# Designing a minibinder for a carboxypeptidase-like regulatory domain

The target is a carboxypeptidase-like regulatory domain-containing protein from Streptomycetaceae, possibly a single domain of it: MHVNPPKHWGKYAGTVLGADDAGGTAPLAGATVRLDAKTSSHTLTTAEDGTFALWLDARDAPLTVTVTKDGYQPATAKVKIEKGETTIGDFTLKKAP

The starting design is an 81-residue minibinder: VNSSSNWRFVMEVLGYKIYMNKYMYRVILPQGDNPYVRISKLFDTLEAMLDYLRRELSKYLSKREVERALEEARRRVLELQ

Backbone model:
Amino acid sequence: MHVNPPKHWGKYAGTVLGADDAGGTAPLAGATVRLDAKTSSHTLTTAEDGTFALWLDARDAPLTVTVTKDGYQPATAKVKIEKGETTIGDFTLKKAP
Amino acid sequence: VNSSSNWRFVMEVLGYKIYMNKYMYRVILPQGDNPYVRISKLFDTLEAMLDYLRRELSKYLSKREVERALEEARRRVLELQ
């Protein structure tokens, strides 16, 4: 038996970087990625390389995605995901003043 | 995210930017004026990417214009391989 994601699901994944004031960037581990869908919400934490991933029901899109980390300005995006496709959300957070 | 570091630019149409590398294809969606958030789609095959672009571009362009854009994308991909 092989396991496939349900037909209506798509993958949402991406990378969060932190930016300094000089324009340098580095992966931002431990950032919170909150995904608010039509009927559900999900909270993810970025890995050491700044990445996150989740499979979810594309019929629950669009997602409002909010990325936060202490010491950084939050970022938000609204994104559609589609069944059978991989959607990538890449965020760069600026340091908070 | 994707481990290949060498994304090569293919073309842009209606703000959709098309890239490829040795393993896959990427389409970066029009994002307005926010440089800190980027949304993109990844595809393992040229045909999957072209199917996605057909759906998206058909919202704005005639069938003839869409197919012309897809043919140009296909041509440029083949040249970069």
């Amino acid at each position: 038996m092989h396991v496939n994601p349900p037909k209506h699901w798509g993958k949402y994944a991406g990378t969060v970087l932190g930016a300094d004031d000089a324009g340098g960037t580095a992966p931002l581990a431990g950032a919170t990625v909150r995904l608010d869908a039509k009927t559900s919400s999900h909270t993810l934490t970025t890995a050491e390389d700044g990445t996150f991933a989740l499979w979810l029901d594309a019929r629950d899109a669009p997602l409002t995605v909010t990325v936060t980390k202490d010491g950084y300005q939050p970022a938000t995006a609204k994104v559609k995901i589609e069944k059978g496709e991989t959607t990538i959300g890449d965020f760069t957070l600026k340091k908070a003043p | 995210v994707n481990s290949s570091s060498n994304w090569r630019f293919v073309m842009e149409v209606l703000g959709y930017k098309i890239y490829m590398n040795k393993y896959m294809y990427r389409v970066i969606l029009p994002q307005g004026d926010n440089p800190y958030v980027r949304i993109s789609k990844l595809f393992d095959t040229l045909e999957a990417m072209l199917d996605y672009l057909r759906r998206e571009l058909s919202k704005y362009l005639s069938k003839r214009e869409v197919e012309r854009a897809l043919e140009e994308a296909r041509r440029r991909v083949l040249e970069l391989q």

The site spans the target's strands Ala75–Lys80 and Glu85–Thr92 and the loop residues Ile81 and Glu82. The binder's fourth strand pairs with the second of these strands through backbone hydrogen bonds, while its first helix lies near the target's Lys80 and Glu85. All mutations are in the binder, and residues numbered 73 and above in this text belong to the target.

The structures are models and the changes in binding are computed, with none checked by experiment.

## Step 1

Q: Binder Ser3 has no steady contact, Tyr36 packs against target Thr92 and Lys94, and Ser40 pairs its backbone with Ile88. What does S3Y+Y36G+S40R do?

A: It is predicted to bind much worse. Gly36 keeps a backbone bond to Thr92 but loses the packing. Arg40 packs on Ile88 and forms a salt bridge with Asp90, while Arg38 loses its own bridge there. These trades do not readily explain so large a drop.

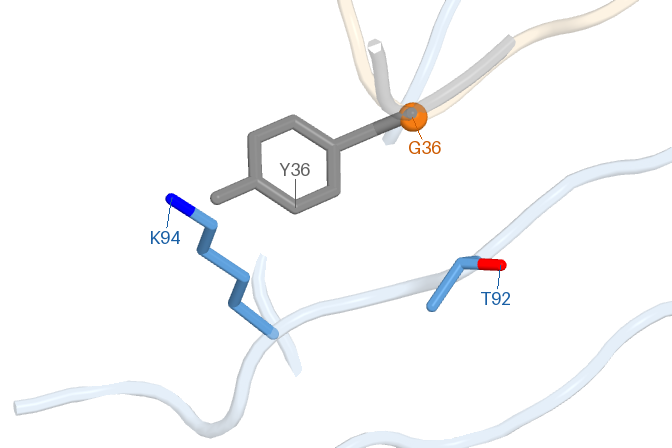
Y36G near target Thr92 and Lys94, with the old side chain gray, the new one orange and target residues blue. Here and below, any dashes link polar atoms that lie close in one sampled model; the text counts only contacts that most of the models share.

## Step 2

Q: Lys41 hydrogen-bonds to target Thr87 and the Lys80 backbone, Leu42 packs on Thr86 and Ile88, and helix residue Tyr52 grazes Glu85. How does K41Q+L42E+Y52F fare?

A: It ranks far worse, and no reliable complex emerges. Removing a positive charge and adding a negative one near Glu85, at the expense of leucine's packing, may be responsible.

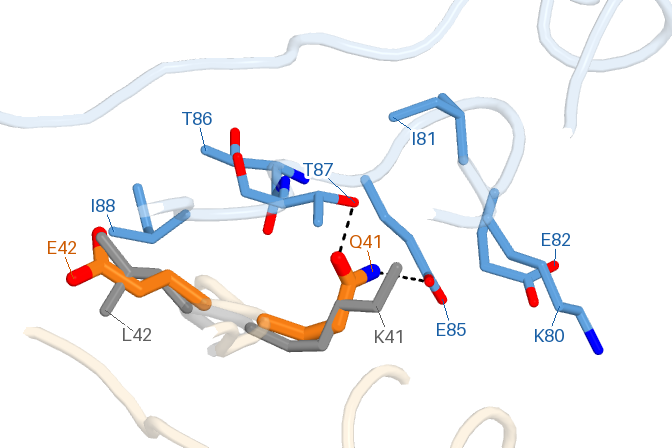
K41Q+L42E beside target Lys80, Glu85, Thr87 and Ile88.

## Step 3

Q: Arg38 forms a salt bridge with target Asp90 and Arg55 with Glu85, while Glu56 has no steady partner. What follows from R38K+R55Q+E56Y?

A: The result is a predicted loss. Lys38 keeps only the backbone bond to Asp90, Gln55 just brushes Glu82, and Tyr56 hydrogen-bonds to Glu82. That new bond probably cannot repay the lost salt bridges.

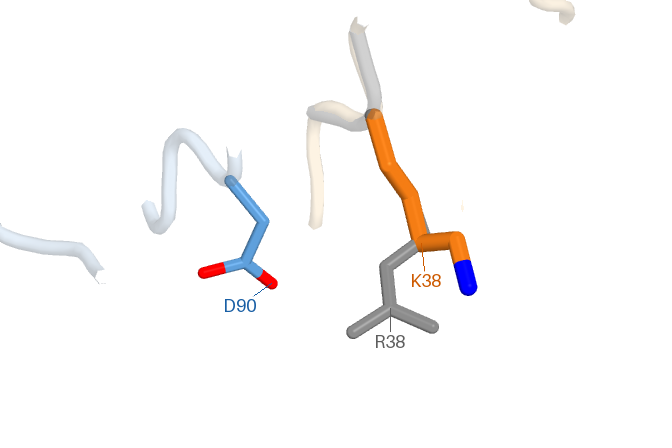
R38K beside target Asp90.

## Step 4

Q: Tyr36 rests on target Thr92 and Lys94, Tyr52 grazes Glu85, and Arg55 bridges to it. What is the effect of Y36K+Y52G+R55L?

A: These mutations are expected to reduce affinity sharply. Lys36 gains a hydrogen bond to Gln73, Asn34 bonds to the Thr76 backbone, Leu55 packs on Glu82, and Val37 on Ala77. However, the Arg38 and Arg55 salt bridges disappear, and glycine may destabilize the helix.

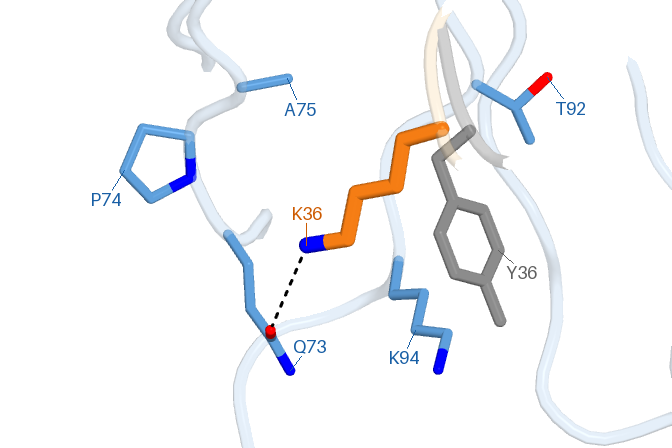
Y36K near target Gln73, Thr92 and Lys94.

## Step 5

Q: Along the binder strand, Arg38 bridges to target Asp90, Ile39 packs on Val79, and Ser40 pairs with Ile88. How does R38A+I39V+S40T compare?

A: The design is predicted to bind much worse, and its placement becomes uncertain. Valine and threonine generally suit strands, so the lost arginine charge is a plausible cause, though it is not isolated.

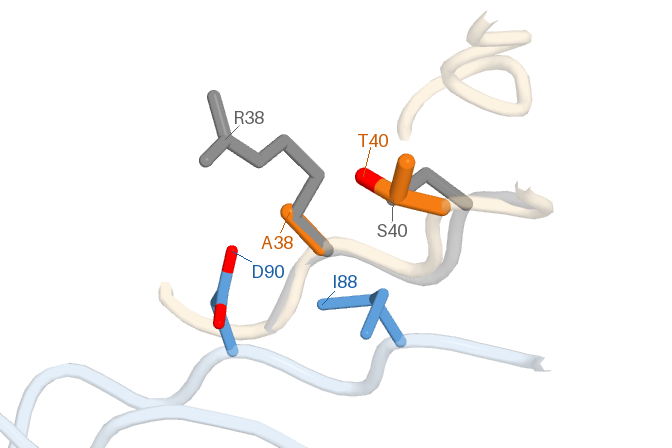
R38A+S40T beside target Ile88 and Asp90.

## Step 6

Q: Val37 packs on target Phe91, Arg38 bridges to Asp90, and Lys59 sits near the like-charged Lys80. What happens with V37N+R38Y+K59Q?

A: A large predicted loss follows, with no dependable binding mode. Any relief of repulsion at Lys80 is probably outweighed by placing polar asparagine against Phe91 and removing Asp90's partner.

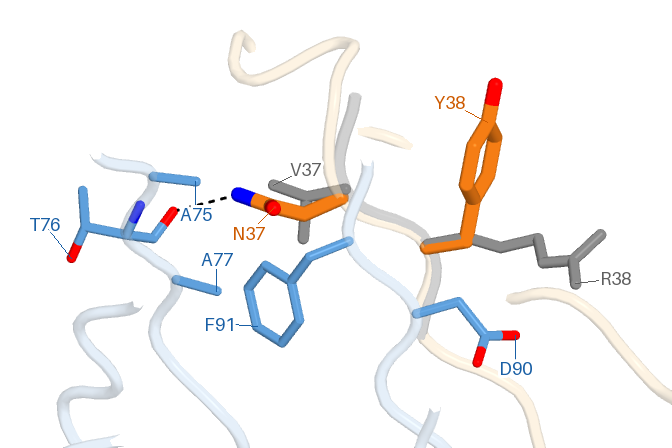
V37N+R38Y near target Ala77, Asp90 and Phe91.

## Step 7

Q: Tyr36 packs on target Thr92 and Lys94, Lys41 bonds to Lys80 and Thr87, and Phe43 leans on Glu85. Where does Y36T+K41E+F43L rank?

A: It ranks far worse and cannot be placed with confidence. The charge reversal at 41, close to the acidic Glu82 and Glu85, is a likely contributor.

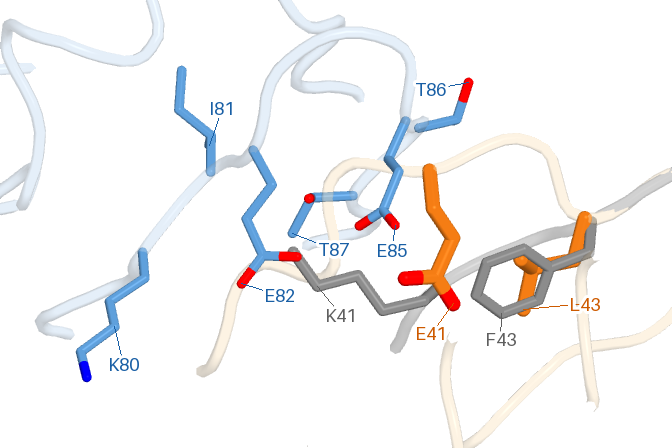
K41E+F43L, overlaid on the starting design's pose, near target Lys80, Glu82, Glu85 and Thr87.

## Step 8

Q: Val1 lightly touches target Thr15 and Ile88, Ser3 has no steady contact, and Tyr36 packs on Thr92 and Lys94. What does V1Q+S3Y+Y36G do?

A: It is predicted to bind better and becomes the running best. Gln1 and Tyr3 make no lasting contact, Gly36 retains the backbone bond to Thr92, and Asn34 gains a hydrogen bond to the Thr76 backbone. The ring at 36 appears dispensable. The contacts leave the gain largely unexplained, since the Asn34 bond also appears in step 4.

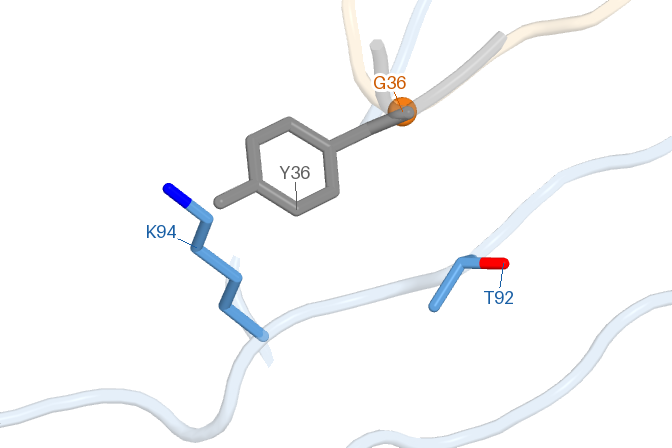
Y36G beside target Thr92 and Lys94.

## Step 9

Q: The running best carries V1Q+S3Y+Y36G. Its Arg26 has no steady contact, Ser40 pairs with target Ile88, and Lys59 lies near Lys80. What comes of adding R26M+S40R+K59E?

A: The mutations are expected to enhance affinity, and all join the running best. Glu59 turns a like-charge encounter with Lys80 into a salt bridge, and Glu56 now bridges to Lys80 too. Arg40 packs on Ile88 and bridges to Asp90, while Arg38, unlike in step 1, keeps its bridge and adds packing. Met26 makes no steady contact, and the Asn34 bond is lost. Better charge matching probably drives the gain, but no single mutation can claim it.

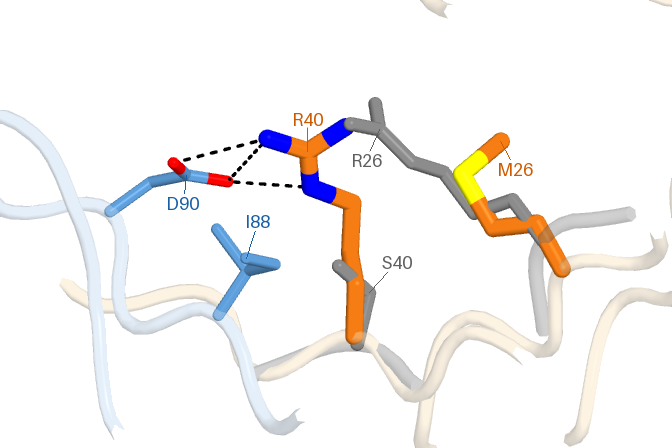
S40R+R26M, shown with target Ile88 and Asp90.

## Step 10

Q: Asn34 now skims target Ala75 and Thr76, Ile39 lightly touches Val79 and nearby residues, and Arg55 bridges to Glu85. How does N34M+I39L+R55H fare?

A: The combination is predicted to be harmful. Met34 packs on Ala77, Leu39 on Val79 and Lys41 on Glu85, but His55 has no steady partner and Arg38 loses its packing on Asp90. The added packing seems a poor exchange for the Arg55 salt bridge.

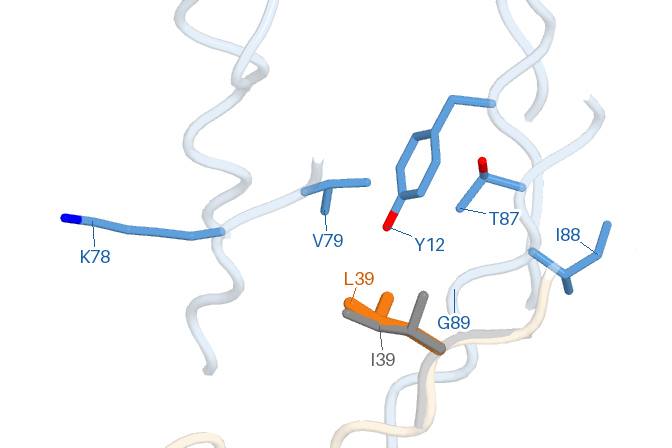
I39L among target Lys78, Val79, Thr87 and Ile88.

## Step 11

Q: Gly36 pairs with target Thr92, Val37 packs on Phe91, and Lys41 now bridges to Glu85 besides bonding to Lys80 and Thr87. What does G36Y+V37I+K41Y bring?

A: It brings a large predicted loss and no trustworthy pose. The starting design accommodates Tyr36, so suspicion falls more on the extra bulk at 37 and on Tyr41, which lacks lysine's charge.

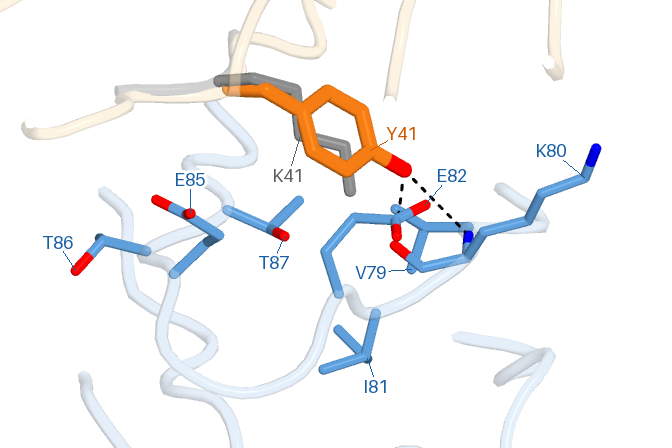
K41Y near target Lys80, Glu85 and Thr87.

## Step 12

Q: Val37 contacts target Phe91, Arg38 packs on and bridges to Asp90, and Tyr52 grazes Glu85. What is expected of V37A+R38E+Y52W?

A: The design ranks far worse, with no well-defined complex. Glu38 would likely repel Asp90, and alanine offers Phe91 less hydrophobic surface.

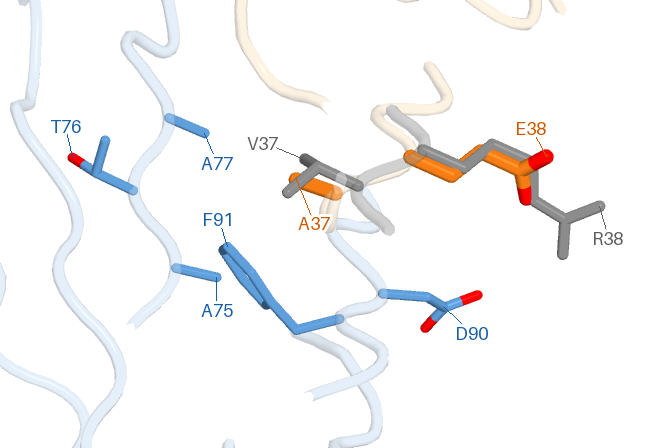
V37A+R38E near target Ala77, Asp90 and Phe91.

## Step 13

Q: Val37 packs on target Phe91, Arg40 engages Ile88 and Asp90, and Tyr52 brushes Glu85. How does V37S+R40Y+Y52R compare?

A: Predicted binding is much worse, and the pose is unresolved. Serine is probably too small and polar for Phe91, and tyrosine cannot form a salt bridge with Asp90.

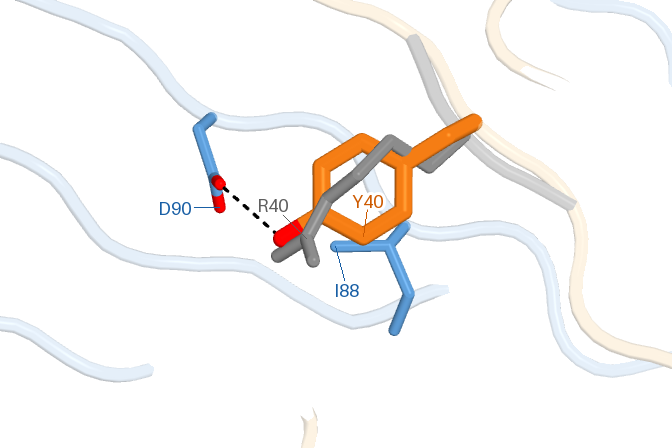
R40Y beside target Ile88 and Asp90.

## Step 14

Q: Ile39 skims target Val79, Lys41 engages Lys80, Glu85 and Thr87, and Leu42 packs on Thr86 and Ile88. What does I39L+K41Q+L42S do?

A: Affinity is expected to fall steeply, and the binder finds no convincing position. Leu39 still allows a complex in step 10, which points toward the lost charge at 41 and hydrophobic bulk at 42.

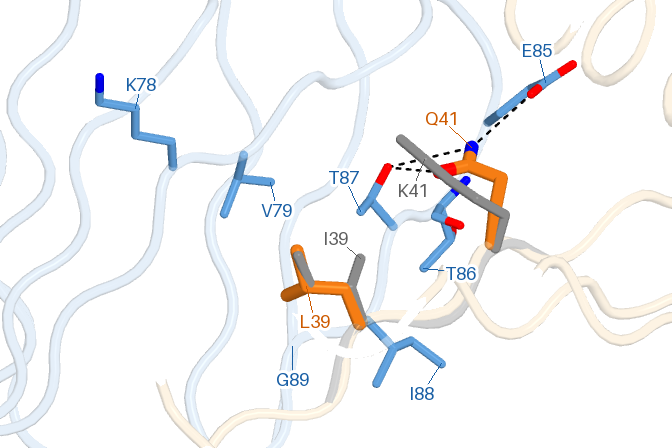
K41Q+I39L near target Val79, Glu85 and Thr87.

## Step 15

Q: Arg40 bridges to target Asp90 and packs on Ile88, Leu42 covers Thr86 and Ile88, and Arg55 bridges to Glu85. What follows from R40S+L42V+R55A?

A: The predicted loss is large. The backbone bonds at 40 and 42 survive, but Ser40 loses arginine's side-chain contacts, Val42 packs only on Ile88, and Ala55 has no steady contact. Lys41 gains packing on Glu85 while Arg38 loses it on Asp90. Strand pairing alone appears insufficient.

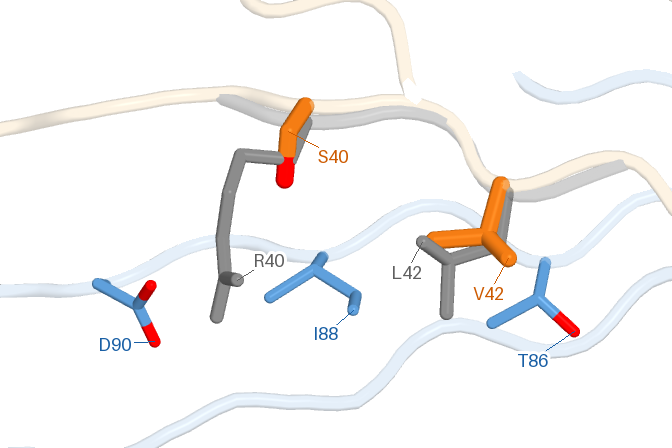
R40S+L42V beside target Thr86, Ile88 and Asp90.

## Step 16

Q: Ile39 lightly touches target Val79, Tyr52 grazes Glu85, and Glu59 bridges to Lys80. Where does I39V+Y52A+E59K rank?

A: It ranks far worse. Val39 packs on Val79 and Ala52 still grazes Glu85, but Lys59 again faces a like charge, and Glu56 also loses its bridge to Lys80. This supports an acidic residue at 59, although removing Tyr52 may also disturb the binder's fold.

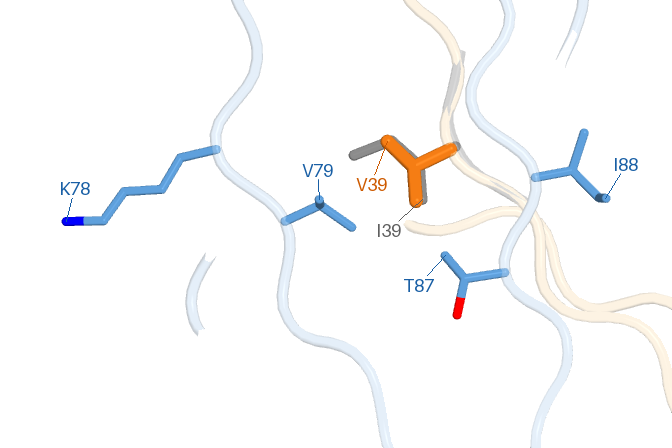
I39V among target Lys78, Val79, Thr87 and Ile88.

## Step 17

Q: Leu42 packs on target Thr86 and Ile88, Phe43 now only brushes Glu85, and Arg55 bridges to Glu85. What is the effect of L42Q+F43Q+R55Q?

A: The set is predicted to be very harmful. Gln42 keeps the backbone bond and Ile88 contact but loses packing on Thr86. Gln43 hydrogen-bonds to Glu85, while Gln55 merely skims Glu82. A neutral hydrogen bond probably cannot replace the lost salt bridge and packing.

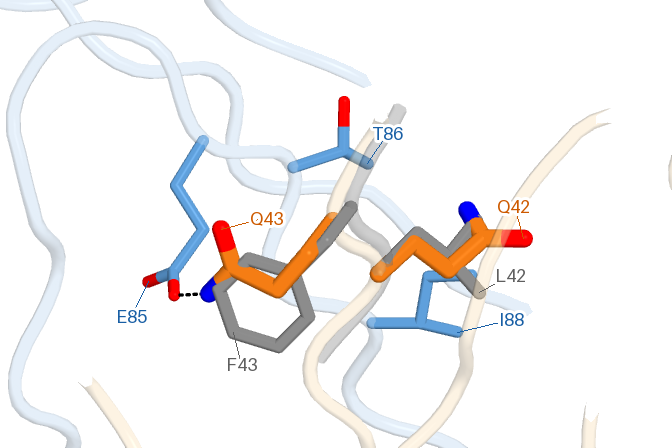
L42Q+F43Q beside target Glu85, Thr86 and Ile88.

## Step 18

Q: Arg40 bridges to target Asp90, Leu42 pairs its backbone with Thr86, and Glu56 bridges to Lys80. How does R40L+L42P+E56K fare?

A: It is predicted to bind much worse, with no credible pose. Proline lacks a backbone NH and likely disrupts strand pairing, Leu40 offers Asp90 no charge, and Lys56 would tend to repel Lys80.

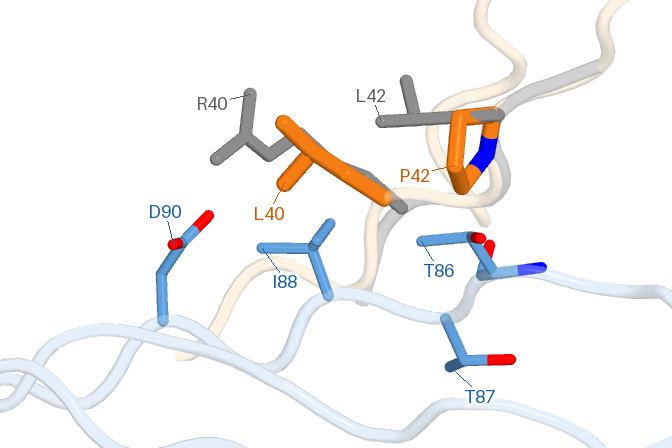
R40L+L42P, overlaid on the running best's pose, near target Thr86, Ile88 and Asp90.

## The best design and what the target wants

The best design comes from step 9 and carries V1Q+S3Y+R26M+Y36G+S40R+K59E. It is predicted to bind far better than the start, with a confidently modeled interface.

Its sequence is: QNYSSNWRFVMEVLGYKIYMNKYMYMVILPQGDNPGVRIRKLFDTLEAMLDYLRRELSEYLSKREVERALEEARRRVLELQ

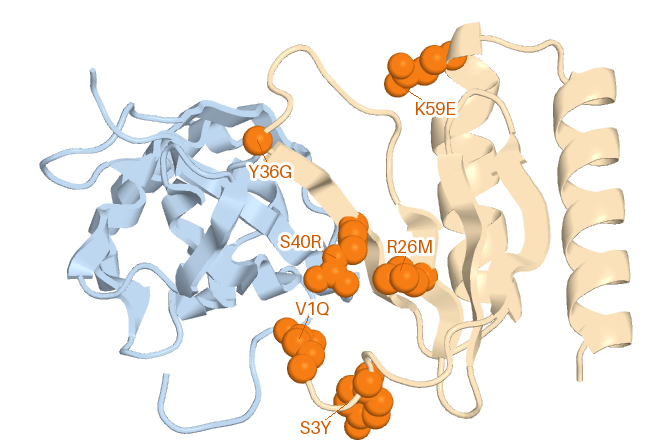
The final complex, with the target pale blue, the binder pale orange and side chains that differ from the start as orange spheres.

The predictions favor a binder strand whose positions 36, 38, 40 and 42 pair with the backbone of target Thr92, Asp90, Ile88 and Thr86. Glycine suffices at 36. The preferred hydrophobic side chains are valine at 37 against Phe91 and leucine at 42 against Thr86 and Ile88.

They also favor matched charges: arginines at 38 and 40 for Asp90, Lys41 and Arg55 for Glu85, and glutamates at 56 and 59 for Lys80. Lys41 also hydrogen-bonds to Thr87 and the Lys80 backbone.

Because mutations always come in groups, each preference is an inference. The models argue against acids at 38 or 41, lysines facing Lys80, small or polar replacements at 37 and 42, proline in the paired strand, and trading a salt bridge for scattered new contacts.